Side-chain substitutions in a minibinder designed against D,D-heptose 1,7-bisphosphate phosphatase

The target was a bacterial D,D-heptose 1,7-bisphosphate phosphatase, with the sequence: MQKKAIFLDSDGVLNKAIMVNNKPAAPTTLSELVIPQEVKPSLEKLKSAGYLLICVTNKPDIERGLMTQAAVDAIYKKMRCDLPLDDVFICYSENSDCYKPKPGLILDAAKKYDIVLATSYMIGDRWRDIEAGQNAGCSTVWIDYGYAEKKPALPADYTAHSLIEATQWILEDSNRTYV

The starting design was a 69-residue minibinder: VVYVVSEETYRRIRRALARLLLEEGEEPLAYLAKYFSRAESEDDGERYEVVEFEDPRFRELQESLLARD

The two are predicted to dock like this:
Amino acid sequence: MQKKAIFLDSDGVLNKAIMVNNKPAAPTTLSELVIPQEVKPSLEKLKSAGYLLICVTNKPDIERGLMTQAAVDAIYKKMRCDLPLDDVFICYSENSDCYKPKPGLILDAAKKYDIVLATSYMIGDRWRDIEAGQNAGCSTVWIDYGYAEKKPALPADYTAHSLIEATQWILEDSNRTYV
Amino acid sequence: VVYVVSEETYRRIRRALARLLLEEGEEPLAYLAKYFSRAESEDDGERYEVVEFEDPRFRELQESLLARD
């Protein structure tokens, strides 16, 4: 059977972003990783609704000398232990077709799991996430934390202010059946 | 030609054309940003507009999805 998915950014969606000079950044060590208490219950609701849960994240930090592969591995091992994620796709190179806003991570996941992207959603807190979802042919949900950054070229399908709100909207949106 | 459409039709066409553009080796967002627009109306709602695609293959799909409304 064809599958549907929720694609999720990591930093600012599944785990807290580290705020540096009013800009979000990734935790660079496992000790900096914080998973907010509402994340697991929200993911469980989406999974109960029949969605695969797939993390899609850019990690240029290794190439930039800010982070080790061992730290990335530890963080995402912990994330997969604590959260009901079906998979994690990571893009390490800014010049790759996988690097958001390019859709490569989403497309790779769709090929691996036979996902119908038109019935799938991308949740992100940054413009690159929203554009990656749009490029892939997904519905898009932006979690607006008020960052000082550019906006995506097309608005997200919904603007939320928390993962709880994003989850509620997706469940309502997916239940609107028009034949 | 510019079509004013429902939110559902706007989203359906956008997702379908993004997928078709990817299959043809094109970068969808540049095309999507040119052909799709969304603005808040002075009334209670959003205004959704889709410009007719120039490529006949994509235009025919677009027309098919518009006809479902």

The site spanned helices and loops of the target around the strand residue Ser139. From the binder's first helix, Arg11, Arg14 and Arg15 reached the region around target Ser139 and Asp157, while Leu22 lay against target Leu107 and Ala136. Binder Pro28 and Leu29, in the second helix, met the target's Glu131 to Asn135 stretch, and the binder's second strand lay beside target Leu154 and Pro155. All structures and effects described here were computed, with each outcome resting on a prediction of the interface and none on measurement.

The first mutant combined R15K and L29V. Binder Arg15 had hydrogen-bonded to target Ser139 and the Ala118 backbone and rested on Gly137 and Cys138, while Leu29 had touched target Glu131 and Gln134 and made a backbone hydrogen bond to Asn135. The variant was predicted to bind more tightly than the starting design and was carried forward. Lys15 preserved the arginine's contacts, and Val29 added packing against Asn135. Binder Ala33 also reached target Leu154, although Arg38 lost a hydrogen bond to the target's Ala156 backbone. The smaller side chains may have let the helices settle closer, but their contributions could not be separated.

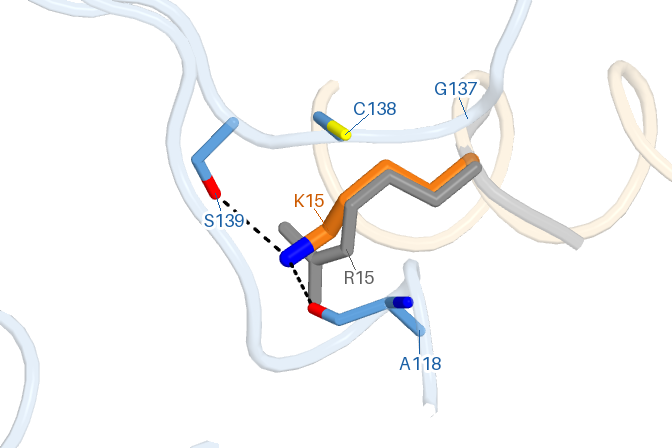
R15K beside target Ala118, Gly137, Cys138 and Ser139, with the old side chain in gray, the new one in orange and target residues in blue. These views use one predicted model apiece and draw its polar contacts as dashes; some don't hold up in repeat predictions, and the text doesn't count them.

A16G, A33K and L65A were then made together. Of these binder residues only Ala33 had a steady partner, target Leu154. In short, predicted binding was worse, and the mutant was dropped. Lys33 still touched Leu154 and the other two positions remained off the interface, so the contacts offered no explanation. Glycine may have weakened the first helix, or removing Leu65 may have loosened the binder's own packing.

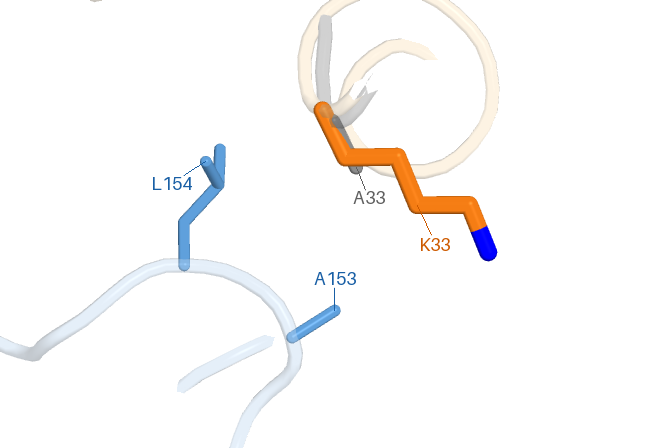
A33K with target Ala153 and Leu154.

A33K was next paired with F36M and Y48F. Binder Ala33 had rested on target Leu154, whereas Phe36 and Tyr48 had only grazed Leu154 and Pro155, respectively. This mutant looked like an improvement in the model and became the best design so far. Lys33 touched both Ala153 and Leu154, while Met36 and Phe48 remained peripheral. The hydrocarbon stem of lysine may have covered more of this nonpolar loop, though the gain belonged to the set as a whole. Lys33 alone thus seemed an unlikely cause of the previous loss.

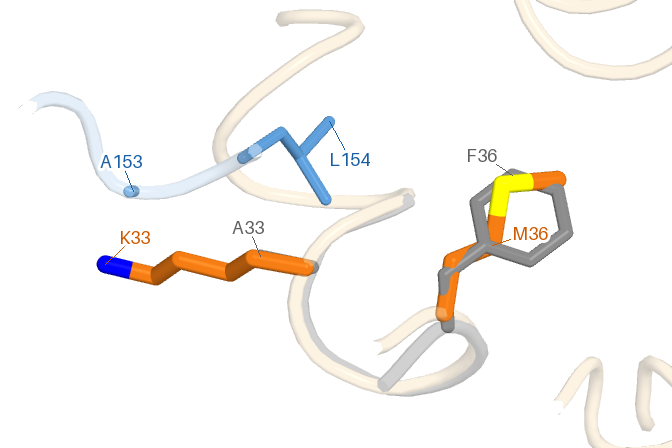
A33K and F36M with target Ala153 and Leu154.

Another mutant carried R12F, K15D and K33A. Binder Arg12 had no steady partner, Lys15 bonded to target Ala118 and Ser139, and Lys33 covered target Ala153 and Leu154. These substitutions were predicted to impair binding severely and were discarded. The binder could no longer be placed with confidence. Aspartate is short and cannot donate a hydrogen bond to a backbone carbonyl as lysine can, making K15D a plausible but unproven cause.

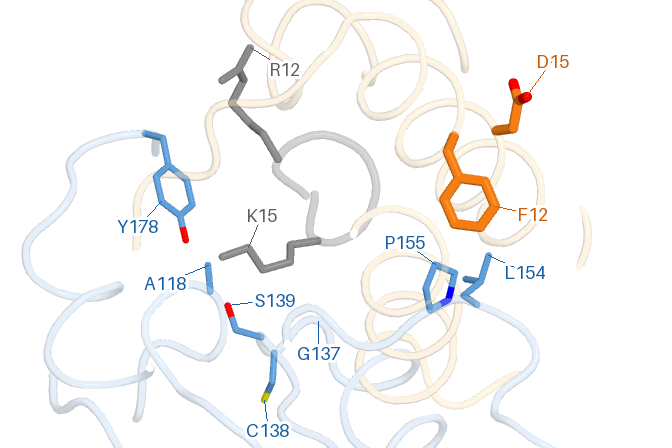
K15D and R12F, laid onto the earlier design's pose, with target Ala118, Gly137, Cys138, Ser139, Leu154, Pro155 and Tyr178.

R11Q, V29A and K33R followed. Binder Arg11 had formed salt bridges with target Asp157 and Asp173, hydrogen-bonded to Ser139 and leaned on Trp169. Val29 had touched target Glu131, Gln134, Asn135 and Leu154, and Lys33 the Ala153 and Leu154 pair. The variant was expected to bind far less tightly than the best design so far. Gln11 made only a hydrogen bond to Asp157, and Ala29 retained only Glu131 and the backbone bond to Asn135, while Arg33 matched the lysine's contacts. Lost charge pairing and thinner packing could both have contributed.

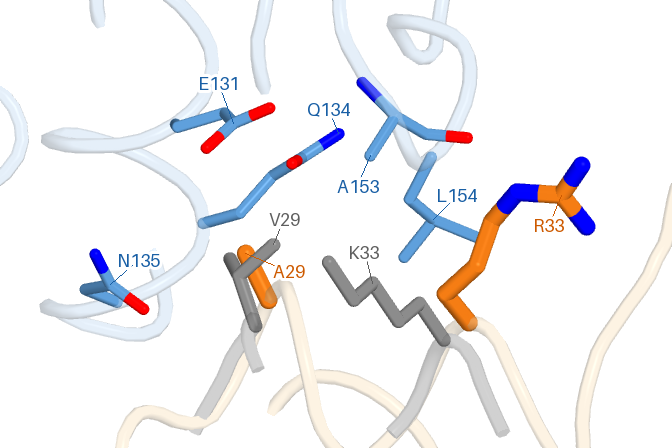
V29A and K33R with target Glu131, Gln134, Asn135, Ala153 and Leu154.

R11N changed only the binder arginine that bridged target Asp157 and Asp173. The predicted result was much worse binding. Asn11 scarcely reached Asp157, and the interactions with Ser139, Trp169 and Asp173 disappeared. This single substitution established the importance of the position in the model, presumably because a short, neutral amide could neither span the two carboxylates nor balance their charge.

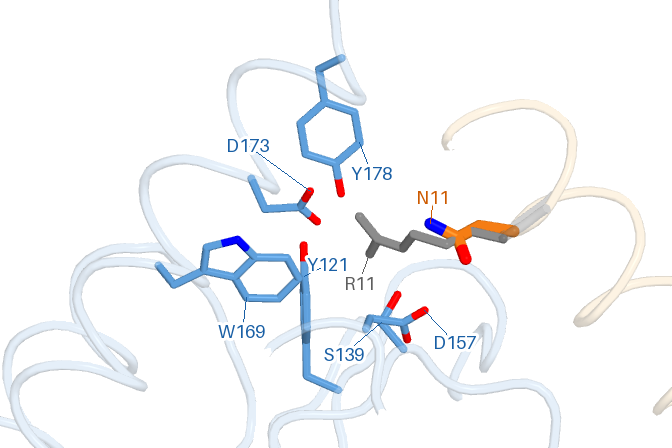
R11N with target Tyr121, Ser139, Asp157, Trp169, Asp173 and Tyr178.

V29M lengthened the binder side chain lying between target Leu154 and the Glu131 to Asn135 stretch. The mutant looked about equal in predicted binding, and valine was kept. Met29 held Glu131, Gln134 and Asn135 but not Leu154. Elsewhere, binder Lys15 and Leu32 gained packing, while Arg11 left target Trp169 and Lys33 left Leu154. These changes may have cancelled, suggesting some latitude in the size of this nonpolar residue.

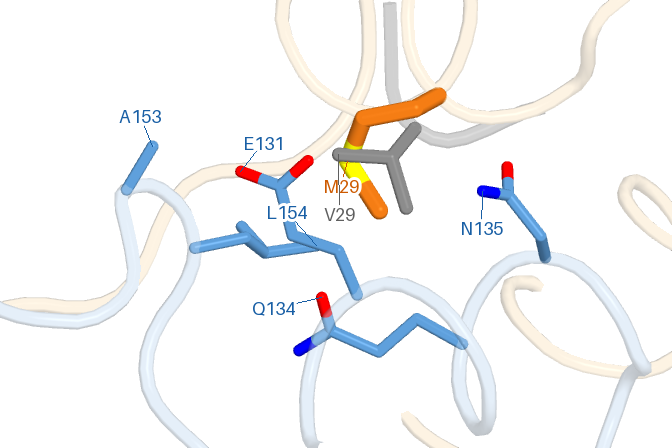
V29M with target Glu131, Gln134, Asn135, Ala153 and Leu154.

Y10L and K15Y altered two residues of the binder's first helix. Tyr10 had brushed target Leu154 and Pro155, and Lys15 had bonded to Ala118 and Ser139. The pair was expected to weaken binding greatly, and no reliable complex was modelled. A rigid, uncharged ring may have fitted poorly where flexible lysine and arginine had both served, although a cost from Y10L could not be excluded.

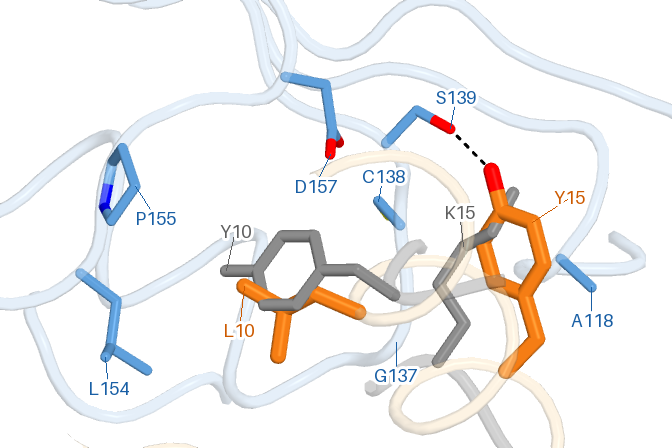
K15Y and Y10L with target Ala118, Gly137, Cys138, Ser139, Leu154, Pro155 and Asp157.

R11D, K15R and L32Y were introduced together. Binder Arg11 had paired with the target aspartates, Lys15 had engaged Ala118 and Ser139, and Leu32 had lain at the edge of Leu154. This variant was predicted to bind much more weakly than the best design so far, and its placement was uncertain. Since Arg15 had been accommodated in the starting design, the likeliest cause was Asp11, which would bring negative charge toward Asp157 and Asp173.

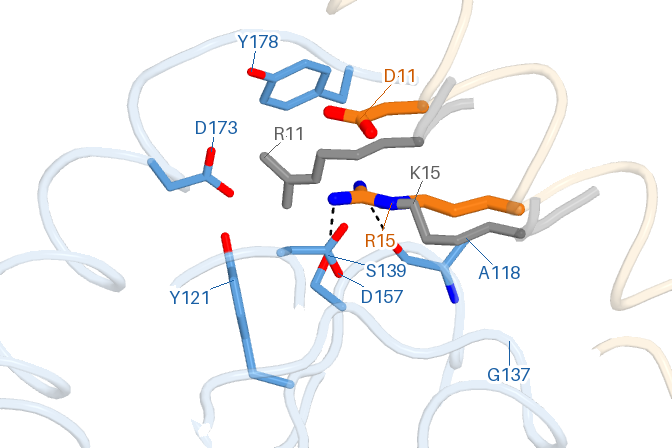
K15R and R11D with target Ala118, Tyr121, Gly137, Ser139, Asp157, Asp173 and Tyr178.

A further mutant contained R11F, P28F and R68E. Besides the salt-bridging Arg11, it replaced binder Pro28, which rested on target Asn135, and Arg68, which grazed target Val179. The computed outcome was far poorer binding, with no dependable docked arrangement. Phenylalanine could supply none of the polar interactions of Arg11, which may have been enough to cause the loss and left the other substitutions hard to judge.

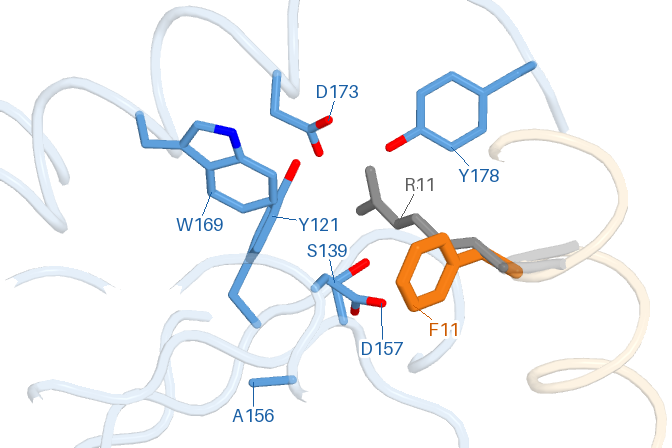
R11F, laid onto the earlier design's pose, with target Tyr121, Ser139, Ala156, Asp157, Trp169, Asp173 and Tyr178.

L22K and P28A changed the binder residues that touched target Leu107 and Asn135, respectively. In the prediction, this mutant was a large step backward, and the model found no convincing position for it. Lysine would have put a charge against a hydrophobic patch, and alanine would have removed a rigid ring near the start of the second helix. Either could have been responsible.

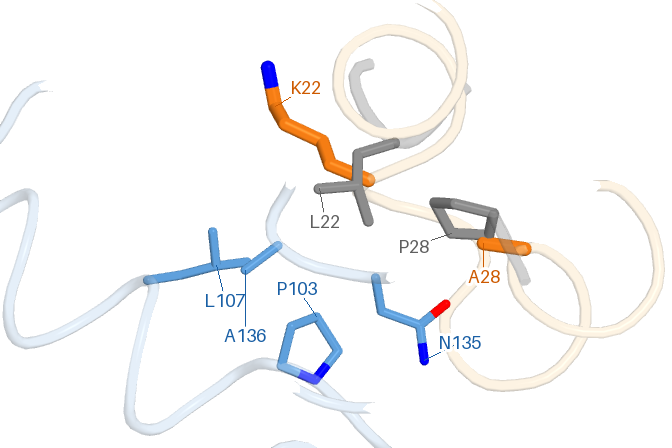
L22K and P28A, laid onto the earlier design's pose, with target Pro103, Leu107, Asn135 and Ala136.

R38K exchanged one basic residue for another in the binder's second strand, where Arg38 had lain against target Pro155. It was predicted to improve binding, and this mutant became the best design so far. Lys38 made the same contact, so the gain could be assigned to the substitution but was not explained by any new interaction.

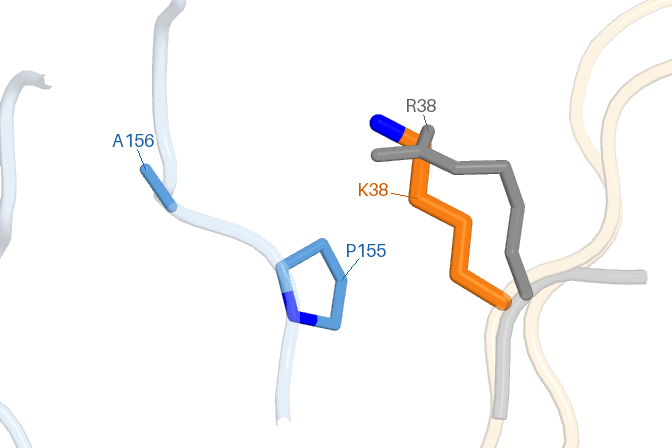
R38K with target Pro155 and Ala156.

A18N enlarged a binder residue that had only lightly touched target Gln134, Asn135 and Gly137. The variant was expected to bind far less tightly than the best design so far. Asn18 gained a hydrogen bond to the Asn135 backbone and pressed on Gly137, but binder Lys15 lost Gly137 and Cys138 while packing on Ser139, and Leu22 lost target Leu107. The larger side chain may have wedged the helix away from the surface, costing more than the new bond provided.

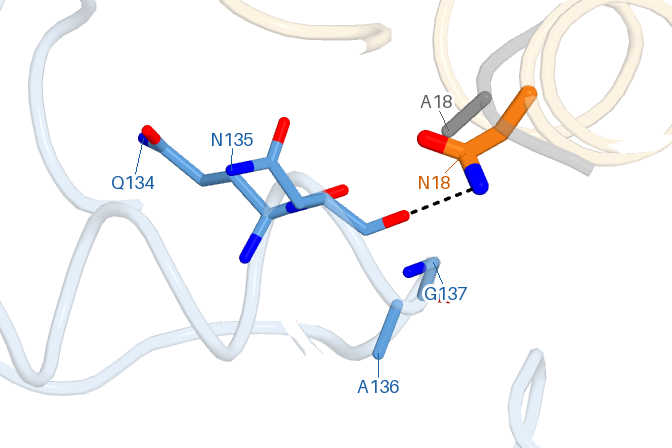
A18N with target Gln134, Asn135, Ala136 and Gly137.

V2T, E40P and V51K affected binder strand positions with no steady target contact. Overall, predicted binding was about the same, and they were not retained. The new residues also stayed off the interface, which probably accounted for their tolerance. Binder Lys38 gained a hydrogen bond to the target's Ala156 backbone without evident benefit.

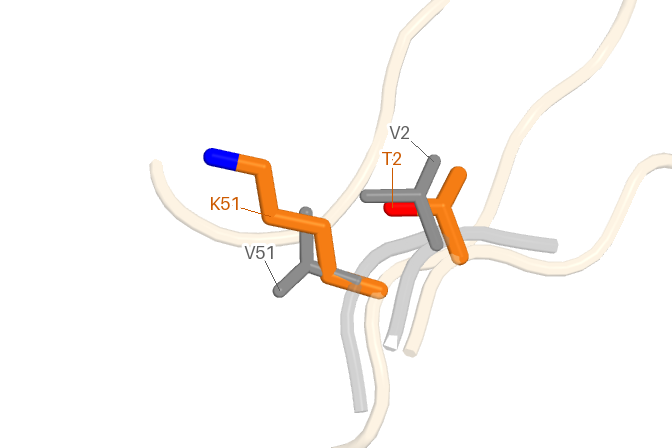
V2T and V51K, with no target residue close enough to be drawn.

V2T was also combined with E7L and L65A. Binder Glu7 had barely reached target Asp157, and Val2 and Leu65 had no steady partners. This mutant looked like a step backward in modelled binding. Leu7 packed against Asp157, and binder Tyr10 and Phe48 engaged Pro155, but Lys15 lost Gly137 and Cys138 and Leu22 lost Leu107, as with A18N. A nonpolar group may have suited the aspartate poorly. L65A had also appeared in an earlier unfavorable mutant, although it was never tested alone.

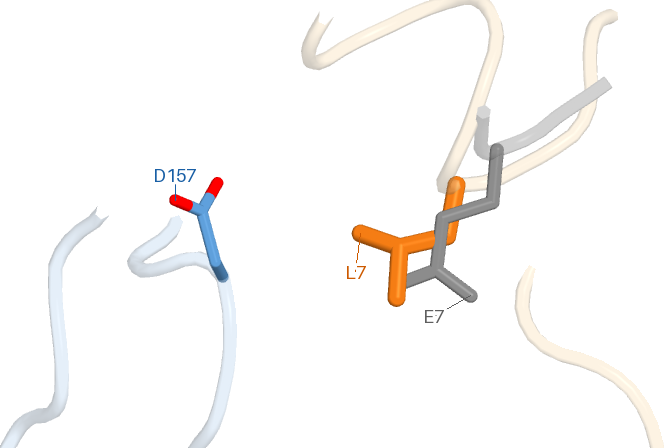
E7L with target Asp157.

R11F and L32Y were tested as a pair, replacing the binder's salt-bridging arginine and the leucine bordering target Leu154. They were predicted to reduce binding sharply. Phe11 lay on Pro155, Ala156 and Asp157, Tyr32 packed on Leu154, and the binder shifted. Its Arg14 lost the hydrogen bond to the target's Cys138 backbone, and Lys15 lost the one to Ala118. The added nonpolar contact apparently could not replace the polar network.

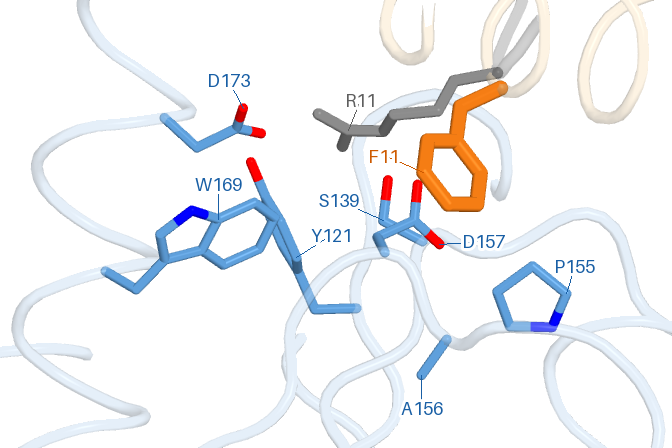
R11F with target Tyr121, Ser139, Pro155, Ala156, Asp157, Trp169 and Asp173.

The best design overall carried R15K, L29V, A33K, F36M, R38K and Y48F. It had a confidently modelled interface and was predicted to bind far better than the starting design.

Its sequence was: VVYVVSEETYRRIRKALARLLLEEGEEPVAYLKKYMSKAESEDDGERFEVVEFEDPRFRELQESLLARD

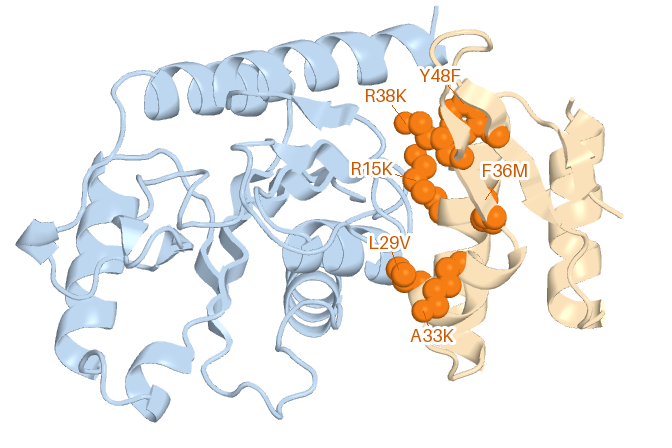
The whole final complex, with the target in pale blue, the binder in pale orange and the side chains that differ from the start as orange spheres.

Taken together, the predictions favored a basic first helix flanked by close packing. Binder position 11 called for arginine, reaching target Asp157, Asp173, Ser139 and Trp169, as every mutant lacking it fared far worse. Arg14, which was never varied, also paired with Asp157 and bonded to the Cys138 backbone. Position 15 suited a long, flexible hydrogen-bond donor directed at Ala118 and Ser139, with lysine in the best design. Around this center, the favored binder had a small alanine at 18, leucine at 22 against target Leu107, proline at 28 against Asn135, valine or methionine at 29, and lysines at 33 and 38 along the target's Ala153 to Pro155 loop. The predictions argued against short, acidic or aromatic replacements at 11 and against crowding position 18. With less certainty, because these substitutions came in combinations, they also disfavored aspartate or tyrosine at 15, a charge at 22 and trimming Leu65.